The binder covers a patch of strands and loops on a lipoyl-binding domain-containing protein from Pseudomonadota, where nonpolar side chains lie among acidic and neutral polar ones. It is a 71-residue minibinder that meets this surface with two helices.

Target sequence: MADLVVSSGFWVTRMLPEGTVEKWLVADGADVASDDPLVDLRIENQLVRLKSPDTGRLTIFAQQNSIVEPGTVVARVSHA

Starting binder: DENYDRASREFLRAREDFIEARRELIRAIREGRPDALEALRRFLEAEERYRRARERFKEAQREELRRRLAQ

Structure prediction before any mutation:
Amino acid sequence: MADLVVSSGFWVTRMLPEGTVEKWLVADGADVASDDPLVDLRIENQLVRLKSPDTGRLTIFAQQNSIVEPGTVVARVSHA
Amino acid sequence: DENYDRASREFLRAREDFIEARRELIRAIREGRPDALEALRRFLEAEERYRRARERFKEAQREELRRRLAQ
Repeated sequence: MADLVVSSGFWVTRMLPEGTVEKWLVADGADVASDDPLVDLRIENQLVRLKSPDTGRLTIFAQQNSIVEPGTVVARVSHA
Repeated sequence: DENYDRASREFLRAREDFIEARRELIRAIREGRPDALEALRRFLEAEERYRRARERFKEAQREELRRRLAQ
């Protein structure tokens, strides 16, 4: 079981305290492999793509448009 | 989820208004405009609305997730 967590390193320029989920590249409940691209986050004028931390079933916590901040857990990848 | 969608729209609008108010303030200062204090007031008001909308949307996000996981 591995959580997909938003890293504080994405906030190089801090004009806004948060980002948002721009788009999920895979469906909630999908089977994903380690390093598969899963979601694009919008942080100010930059898109940041997060990849799967593990192989398993994806459970999405932060749907499209959701606010993300450093440390936000946006999803979980669980082994079957 | 209508509450989530409404809170999202209100947040995104408030954020855009805040960004625009910031841009206008910077412009007023750079150009030495006599209305710079009014631009500052509008910026601070927009910032407060943005912060409030952010908190409301974060609450809506938590409620939406709670409902989905309770299924």

All structures and effects on binding here are computed, and none has been tested by experiment. Each mutant is made from the baseline, meaning the best design so far, and is compared with it.

Phe18, in the binder's first helix, rests against the target's Leu16. Is the binder weaker or stronger with Phe18 to Leu? Much weaker, by prediction. No reliable bound arrangement emerges, which suggests that the smaller leucine cannot stand in for the aromatic ring.

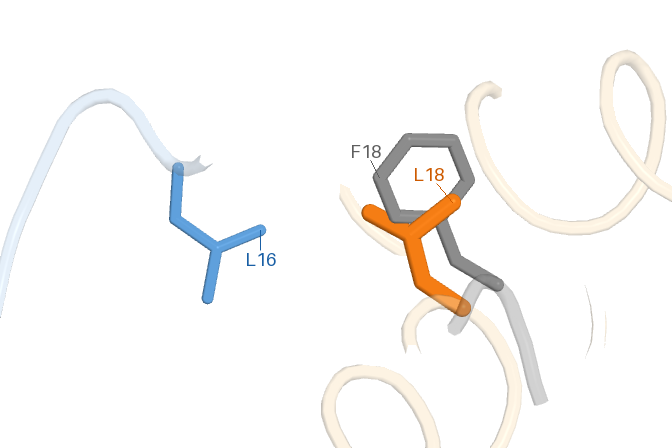
Phe18 to Leu beside target Leu16, with the old side chain in gray, the new one in orange and the target in blue. Throughout, dashed lines are the polar contacts of just the one model drawn; the discussion ignores those that don't recur across predictions.

Arg15, also in the first helix, lies against target Leu16 and forms a salt bridge with target Glu18. Does Arg15 to Val weaken or strengthen the grip? It is predicted to weaken it greatly. The binder's placement becomes uncertain, plausibly because valine has neither the reach nor the charge to pair with the glutamate.

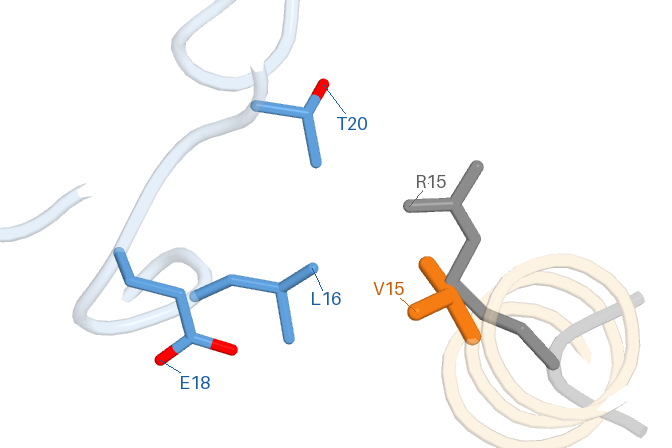
Arg15 to Val, with target Leu16, Glu18 and Thr20.

Ile19, in the same helix, only grazes target Leu16. If the Ile19 to Leu mutant were made, would it lose grip? No, its modeled grip tightens. Leucine settles against Leu16, and binder Arg54 gains contact with target Pro17. Branching farther from the backbone may let this side chain fit its nonpolar neighbor better. This mutant becomes the baseline.

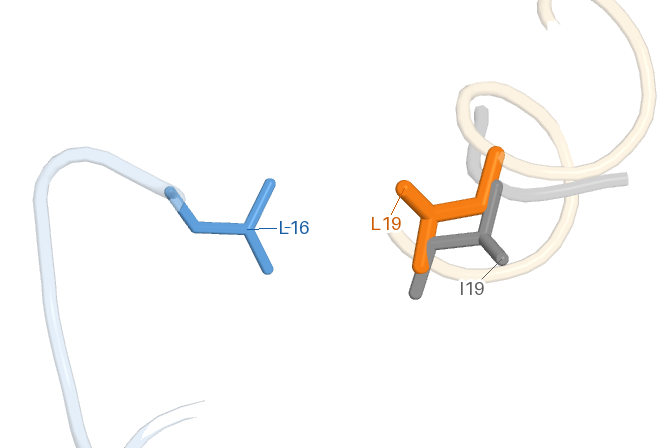
Ile19 to Leu beside target Leu16.

Gln61, in the binder's second helix, sits against target Ser66 and Ile67 and hydrogen bonds to the backbone of Ile67. How does Gln61 to Leu compare with the baseline? It is predicted to fall far short, with no convincing complex. Leucine's side chain cannot make that hydrogen bond, a likely cause.

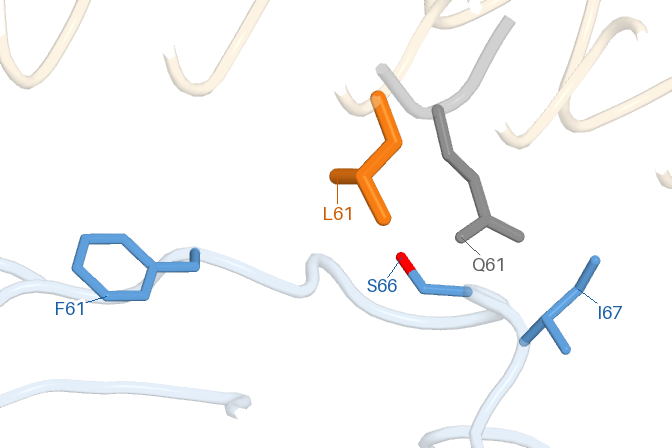
Gln61 to Leu, with target Phe61, Ser66 and Ile67.

The binder's new Leu19 leans on target Leu16. Is binding weaker or stronger with Leu19 to Asp? Weaker, in the model. Aspartate finds no lasting contact, and binder Arg54 no longer packs against target Glu18. A short, charged side chain is probably a poor partner for the nonpolar Leu16, and leucine stays.

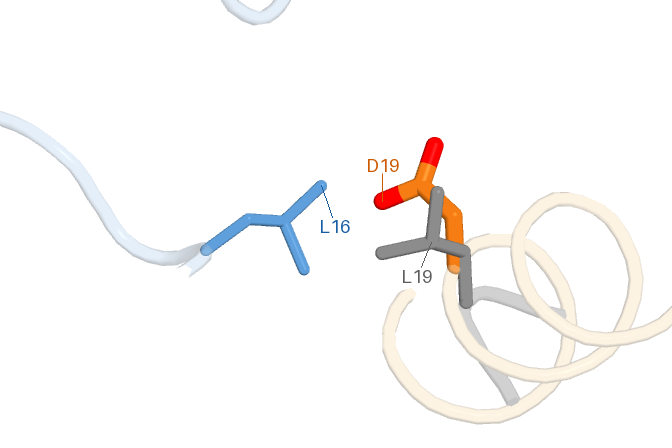
Leu19 to Asp beside target Leu16.

Tyr50, in the second helix, touches target Glu18 and hydrogen bonds to it. Does Tyr50 to Pro weaken or strengthen the grip? It weakens the predicted grip severely, leaving no dependable binding position. Proline removes both ring and hydroxyl, and may also distort the helix.

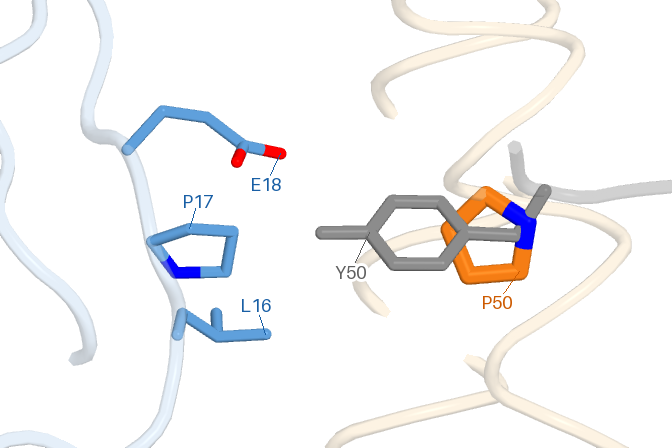
Tyr50 to Pro, with target Leu16, Pro17 and Glu18.

Tyr4, early in the first helix, lies against target Gln63 and hydrogen bonds to target Ser66 and the backbone of Gln64 and Ser66. Would a Tyr4 to Gln mutant lose grip? Yes, its grip is expected to loosen greatly. The binder cannot be placed with confidence, hinting that a flexible polar side chain is no substitute for the ring.

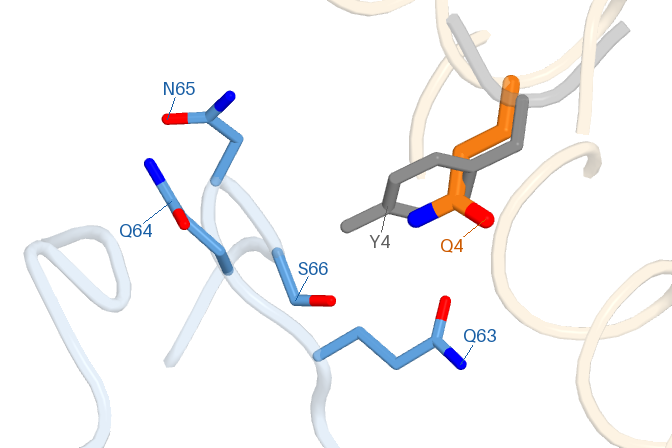
Tyr4 to Gln, with target Gln63, Gln64, Asn65 and Ser66.

Arg54, in the second helix, contacts target Pro17 and Glu18 and forms salt bridges with target Glu18 and Glu69. How does Arg54 to Glu fare against the baseline? Far worse, by prediction. The new negative charge sits close to both glutamates and probably repels them. Binder Arg15 also loses its salt bridge to Glu18, and a new hydrogen bond from binder Ser8 to target Asn65 does not compensate.

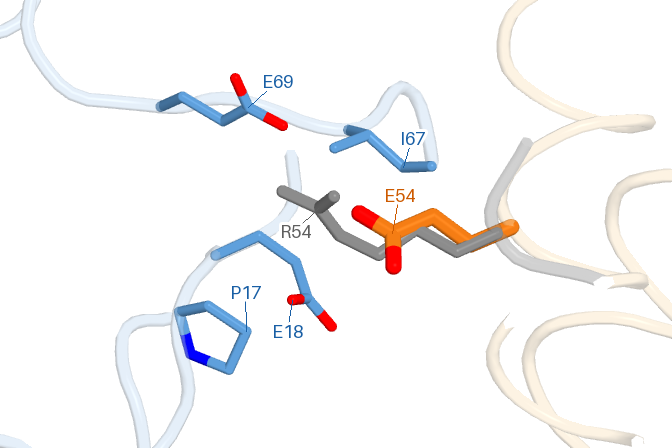
Arg54 to Glu, with target Pro17, Glu18, Ile67 and Glu69.

Lys58, one turn along that helix, lies across target Ile67 and pairs with the charge of target Glu69. Is the binder weaker or stronger with Lys58 to Ala? Its computed binding is much weaker, with no well-defined complex. Alanine is uncharged and presumably too short to keep either contact.

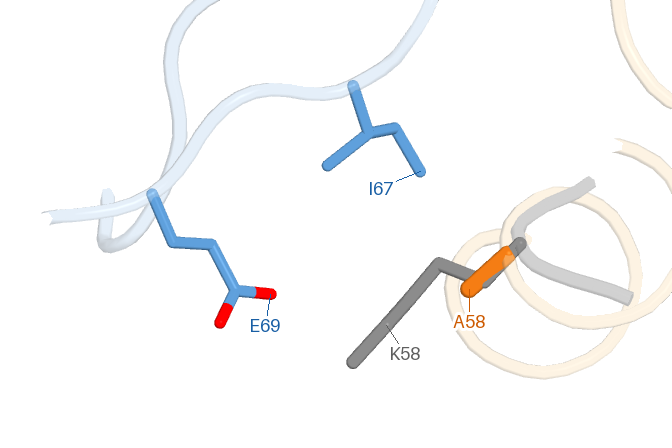
Lys58 to Ala, with target Ile67 and Glu69.

Phe11, in the first helix, presses on target Glu18 and Ile67. Does Phe11 to His weaken or strengthen the grip? It weakens it, in the model. Histidine hydrogen bonds to Glu18 and still touches Ile67, which binder Arg54 now reaches too. However, Glu18 loses its salt bridge with binder Arg15 and its packing with binder Tyr50, so the polar ring may disturb more than it adds.

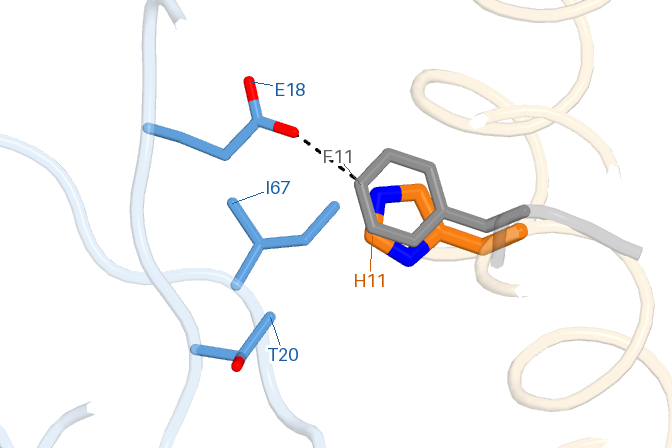
Phe11 to His, with target Glu18, Thr20 and Ile67.

Phe57, in the second helix, covers target Asn65, Ser66 and Ile67. If Phe57 to Gln were made, would the binder lose grip? Yes, its predicted grip loosens. Glutamine hydrogen bonds to the backbone of Asn65 but packs only against Ile67. Binder Arg54 gains contact with Ile67, while binder Arg15 loses its bridge to target Glu18. The ring's broad coverage seems worth more than the added hydrogen bond.

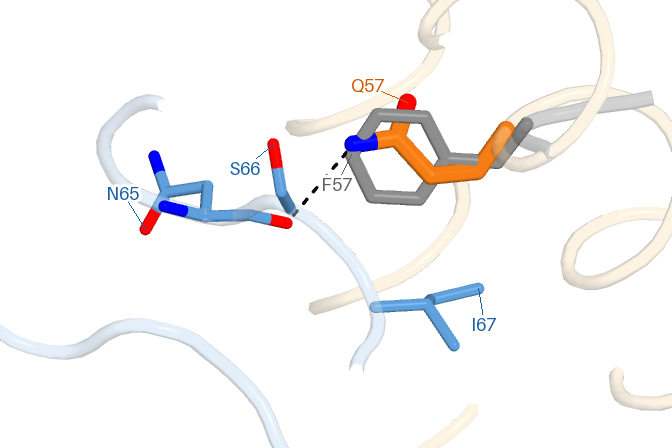
Phe57 to Gln, with target Asn65, Ser66 and Ile67.

Binder Gln61 still touches target Ser66 and Ile67 and bonds to the latter's backbone. How does Gln61 to Arg compare with the baseline? It is expected to do far worse, and no trustworthy bound structure is found. Since leucine also fares badly, this site probably needs glutamine's combination of size and hydrogen bonding.

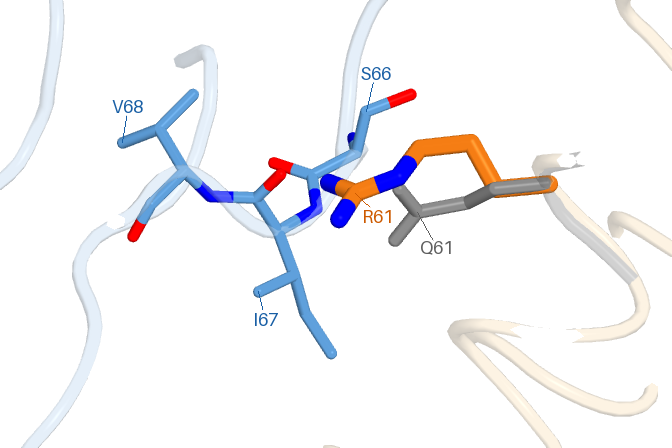
Gln61 to Arg, laid onto the earlier design's pose, with target Ser66, Ile67 and Val68.

Binder Lys58 rests on target Ile67 and forms a salt bridge with target Glu69. Is binding weaker or stronger with Lys58 to Trp? Far weaker, by prediction, with the binder's position unresolved. A large ring does not replace lysine any more than alanine does, pointing to a need for a slender, positive side chain.

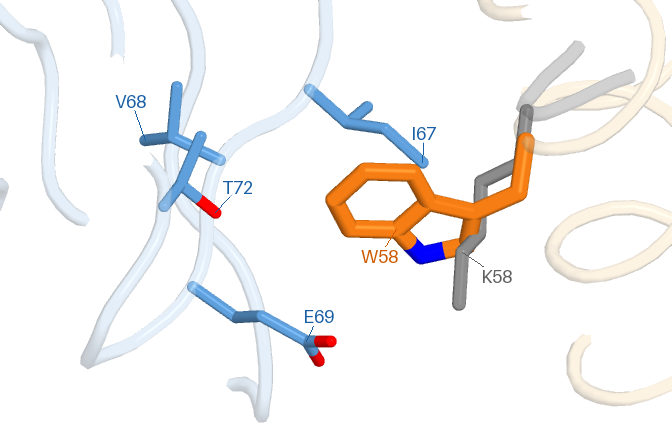
Lys58 to Trp, with target Ile67, Val68, Glu69 and Thr72.

Glu64, in the second helix, hydrogen bonds to target Gln63. Does Glu64 to Thr weaken or strengthen the grip? Neither, as the modeled grip is essentially unchanged. Threonine only brushes Gln63, and binder Arg68 loses its hydrogen bond to the backbone of target Phe61, so these bonds appear to matter little. The baseline keeps Glu64.

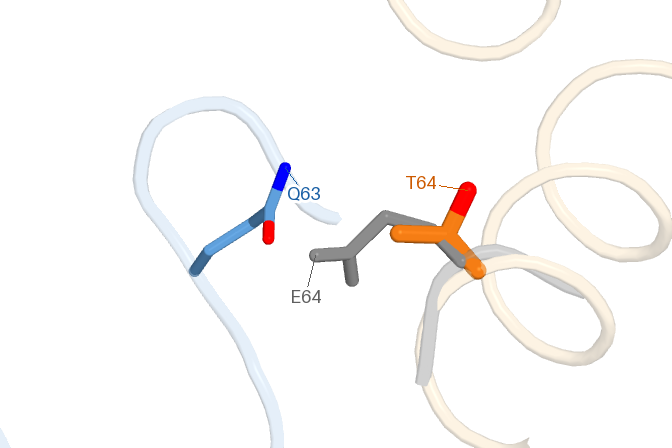
Glu64 to Thr beside target Gln63.

Binder Tyr4 contacts target Gln63 and makes hydrogen bonds at target Gln64 and Ser66. Would a Tyr4 to Phe mutant lose grip? No, its grip is predicted to tighten. The hydrogen bonds go, and the ring lies against target Gln63 and Asn65. Together with the glutamine mutant, this suggests that the ring matters and the hydroxyl is dispensable. Phe4 joins Leu19 in the baseline.

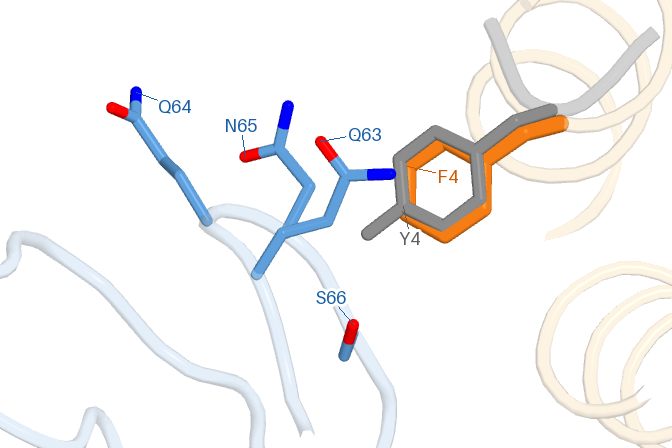
Tyr4 to Phe, with target Gln63, Gln64, Asn65 and Ser66.

Binder Tyr50 now sits against target Leu16 and Glu18, still hydrogen bonded to the latter. How does Tyr50 to Arg fare against the baseline? Its computed performance is far poorer, and no clear binding arrangement remains. Although arginine suits helices and acidic neighbors, it apparently cannot reproduce the fit of tyrosine's ring and hydroxyl.

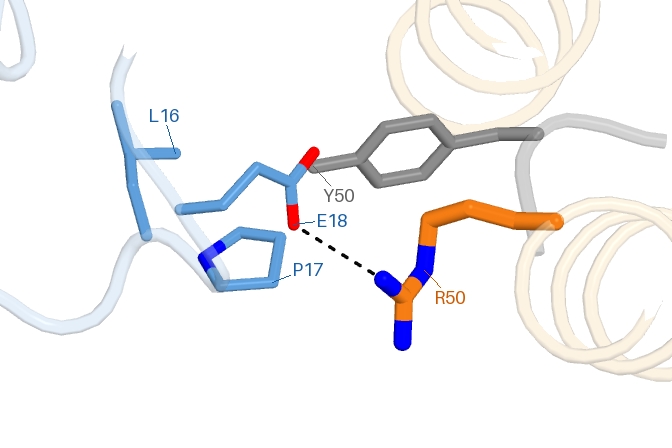
Tyr50 to Arg, with target Leu16, Pro17 and Glu18.

Arg22, in the first helix, makes only glancing contact with target Met15 in this baseline. Is the binder weaker or stronger with Arg22 to Gln? Stronger, according to the prediction. Glutamine touches Met15 just as lightly, so the contacts do not explain the gain. The change is carried into the baseline.

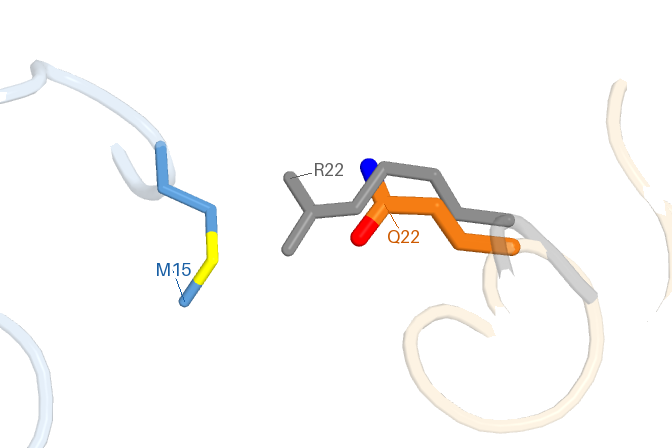
Arg22 to Gln beside target Met15.

Leu65, late in the second helix, nestles against target Phe61. Does Leu65 to Val weaken or strengthen the grip? It is expected to weaken it. Valine still meets Phe61, now joined by binder Leu69, but binder Glu64 loses its hydrogen bond to target Gln63. The shorter valine may fit less well, and it is generally less favorable in a helix.

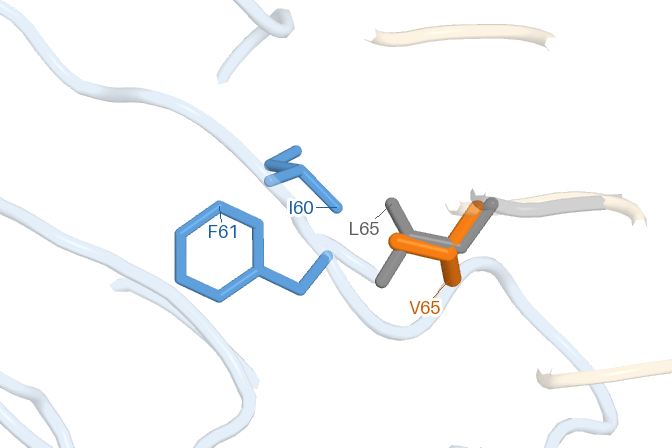
Leu65 to Val, with target Ile60 and Phe61.

The baseline retains Leu65 against target Phe61. If Leu65 to Phe were made, would the binder lose grip? Yes, its modeled grip loosens greatly. The ring keeps contact with Phe61, and the bond from binder Glu64 to target Gln63 is again lost. Glu64 to Thr gives up that bond without evident cost, so a mismatch in shape is the likelier cause, though the contacts do not show one.

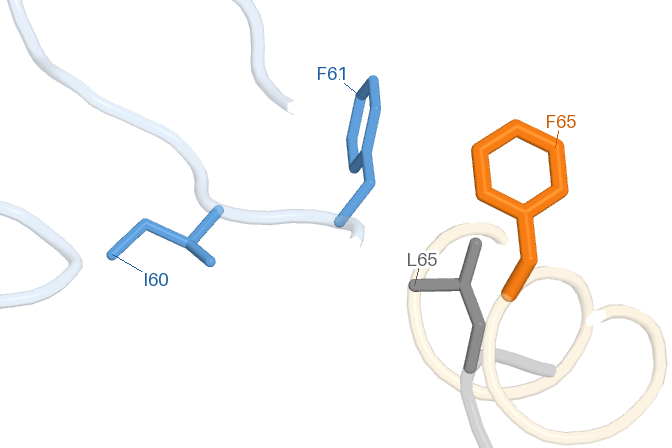
Leu65 to Phe, with target Ile60 and Phe61.

The best design overall combines Tyr4 to Phe, Ile19 to Leu and Arg22 to Gln. It is predicted to bind far better than the starting binder, and its interface is modeled with confidence.

Final binder: DENFDRASREFLRAREDFLEAQRELIRAIREGRPDALEALRRFLEAEERYRRARERFKEAQREELRRRLAQ

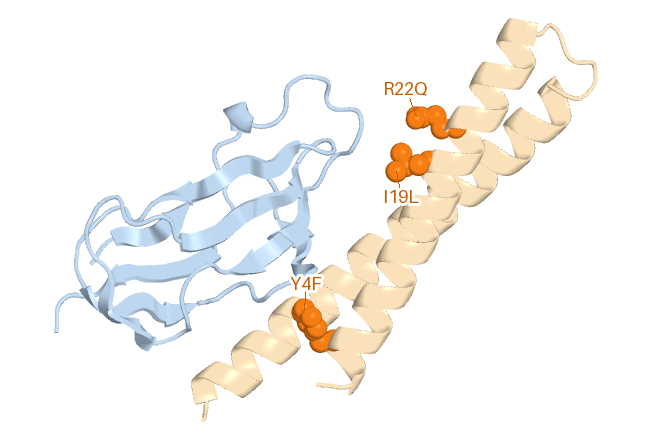
The final complex, with the target in pale blue, the binder in pale orange and the side chains that differ from the start as orange spheres.

For this target, the predictions favor aromatic packing combined with positive charge near the glutamates. Binder Phe4 lies on target Gln63, binder Phe11 and Phe57 share target Ile67, and binder Tyr50 covers target Leu16 while hydrogen bonding to target Glu18. Binder Arg15 and Arg54 pair with that same glutamate, and binder Lys58 with target Glu69. Glutamine is favored at binder position 61, where it bonds to the target's backbone, and leucine at 65, against target Phe61. The predictions also prefer Phe18, Leu19 and Gln22 in the binder, although none is a main contact in the final complex, while position 64 tolerates threonine.

They disfavor acidic side chains at binder positions 19 and 54, loss of the positive charge at 15 or 58, and proline at 50. They also argue against valine or phenylalanine at 65, and against trading the interface rings for more polar side chains, even when the trade brings a new hydrogen bond.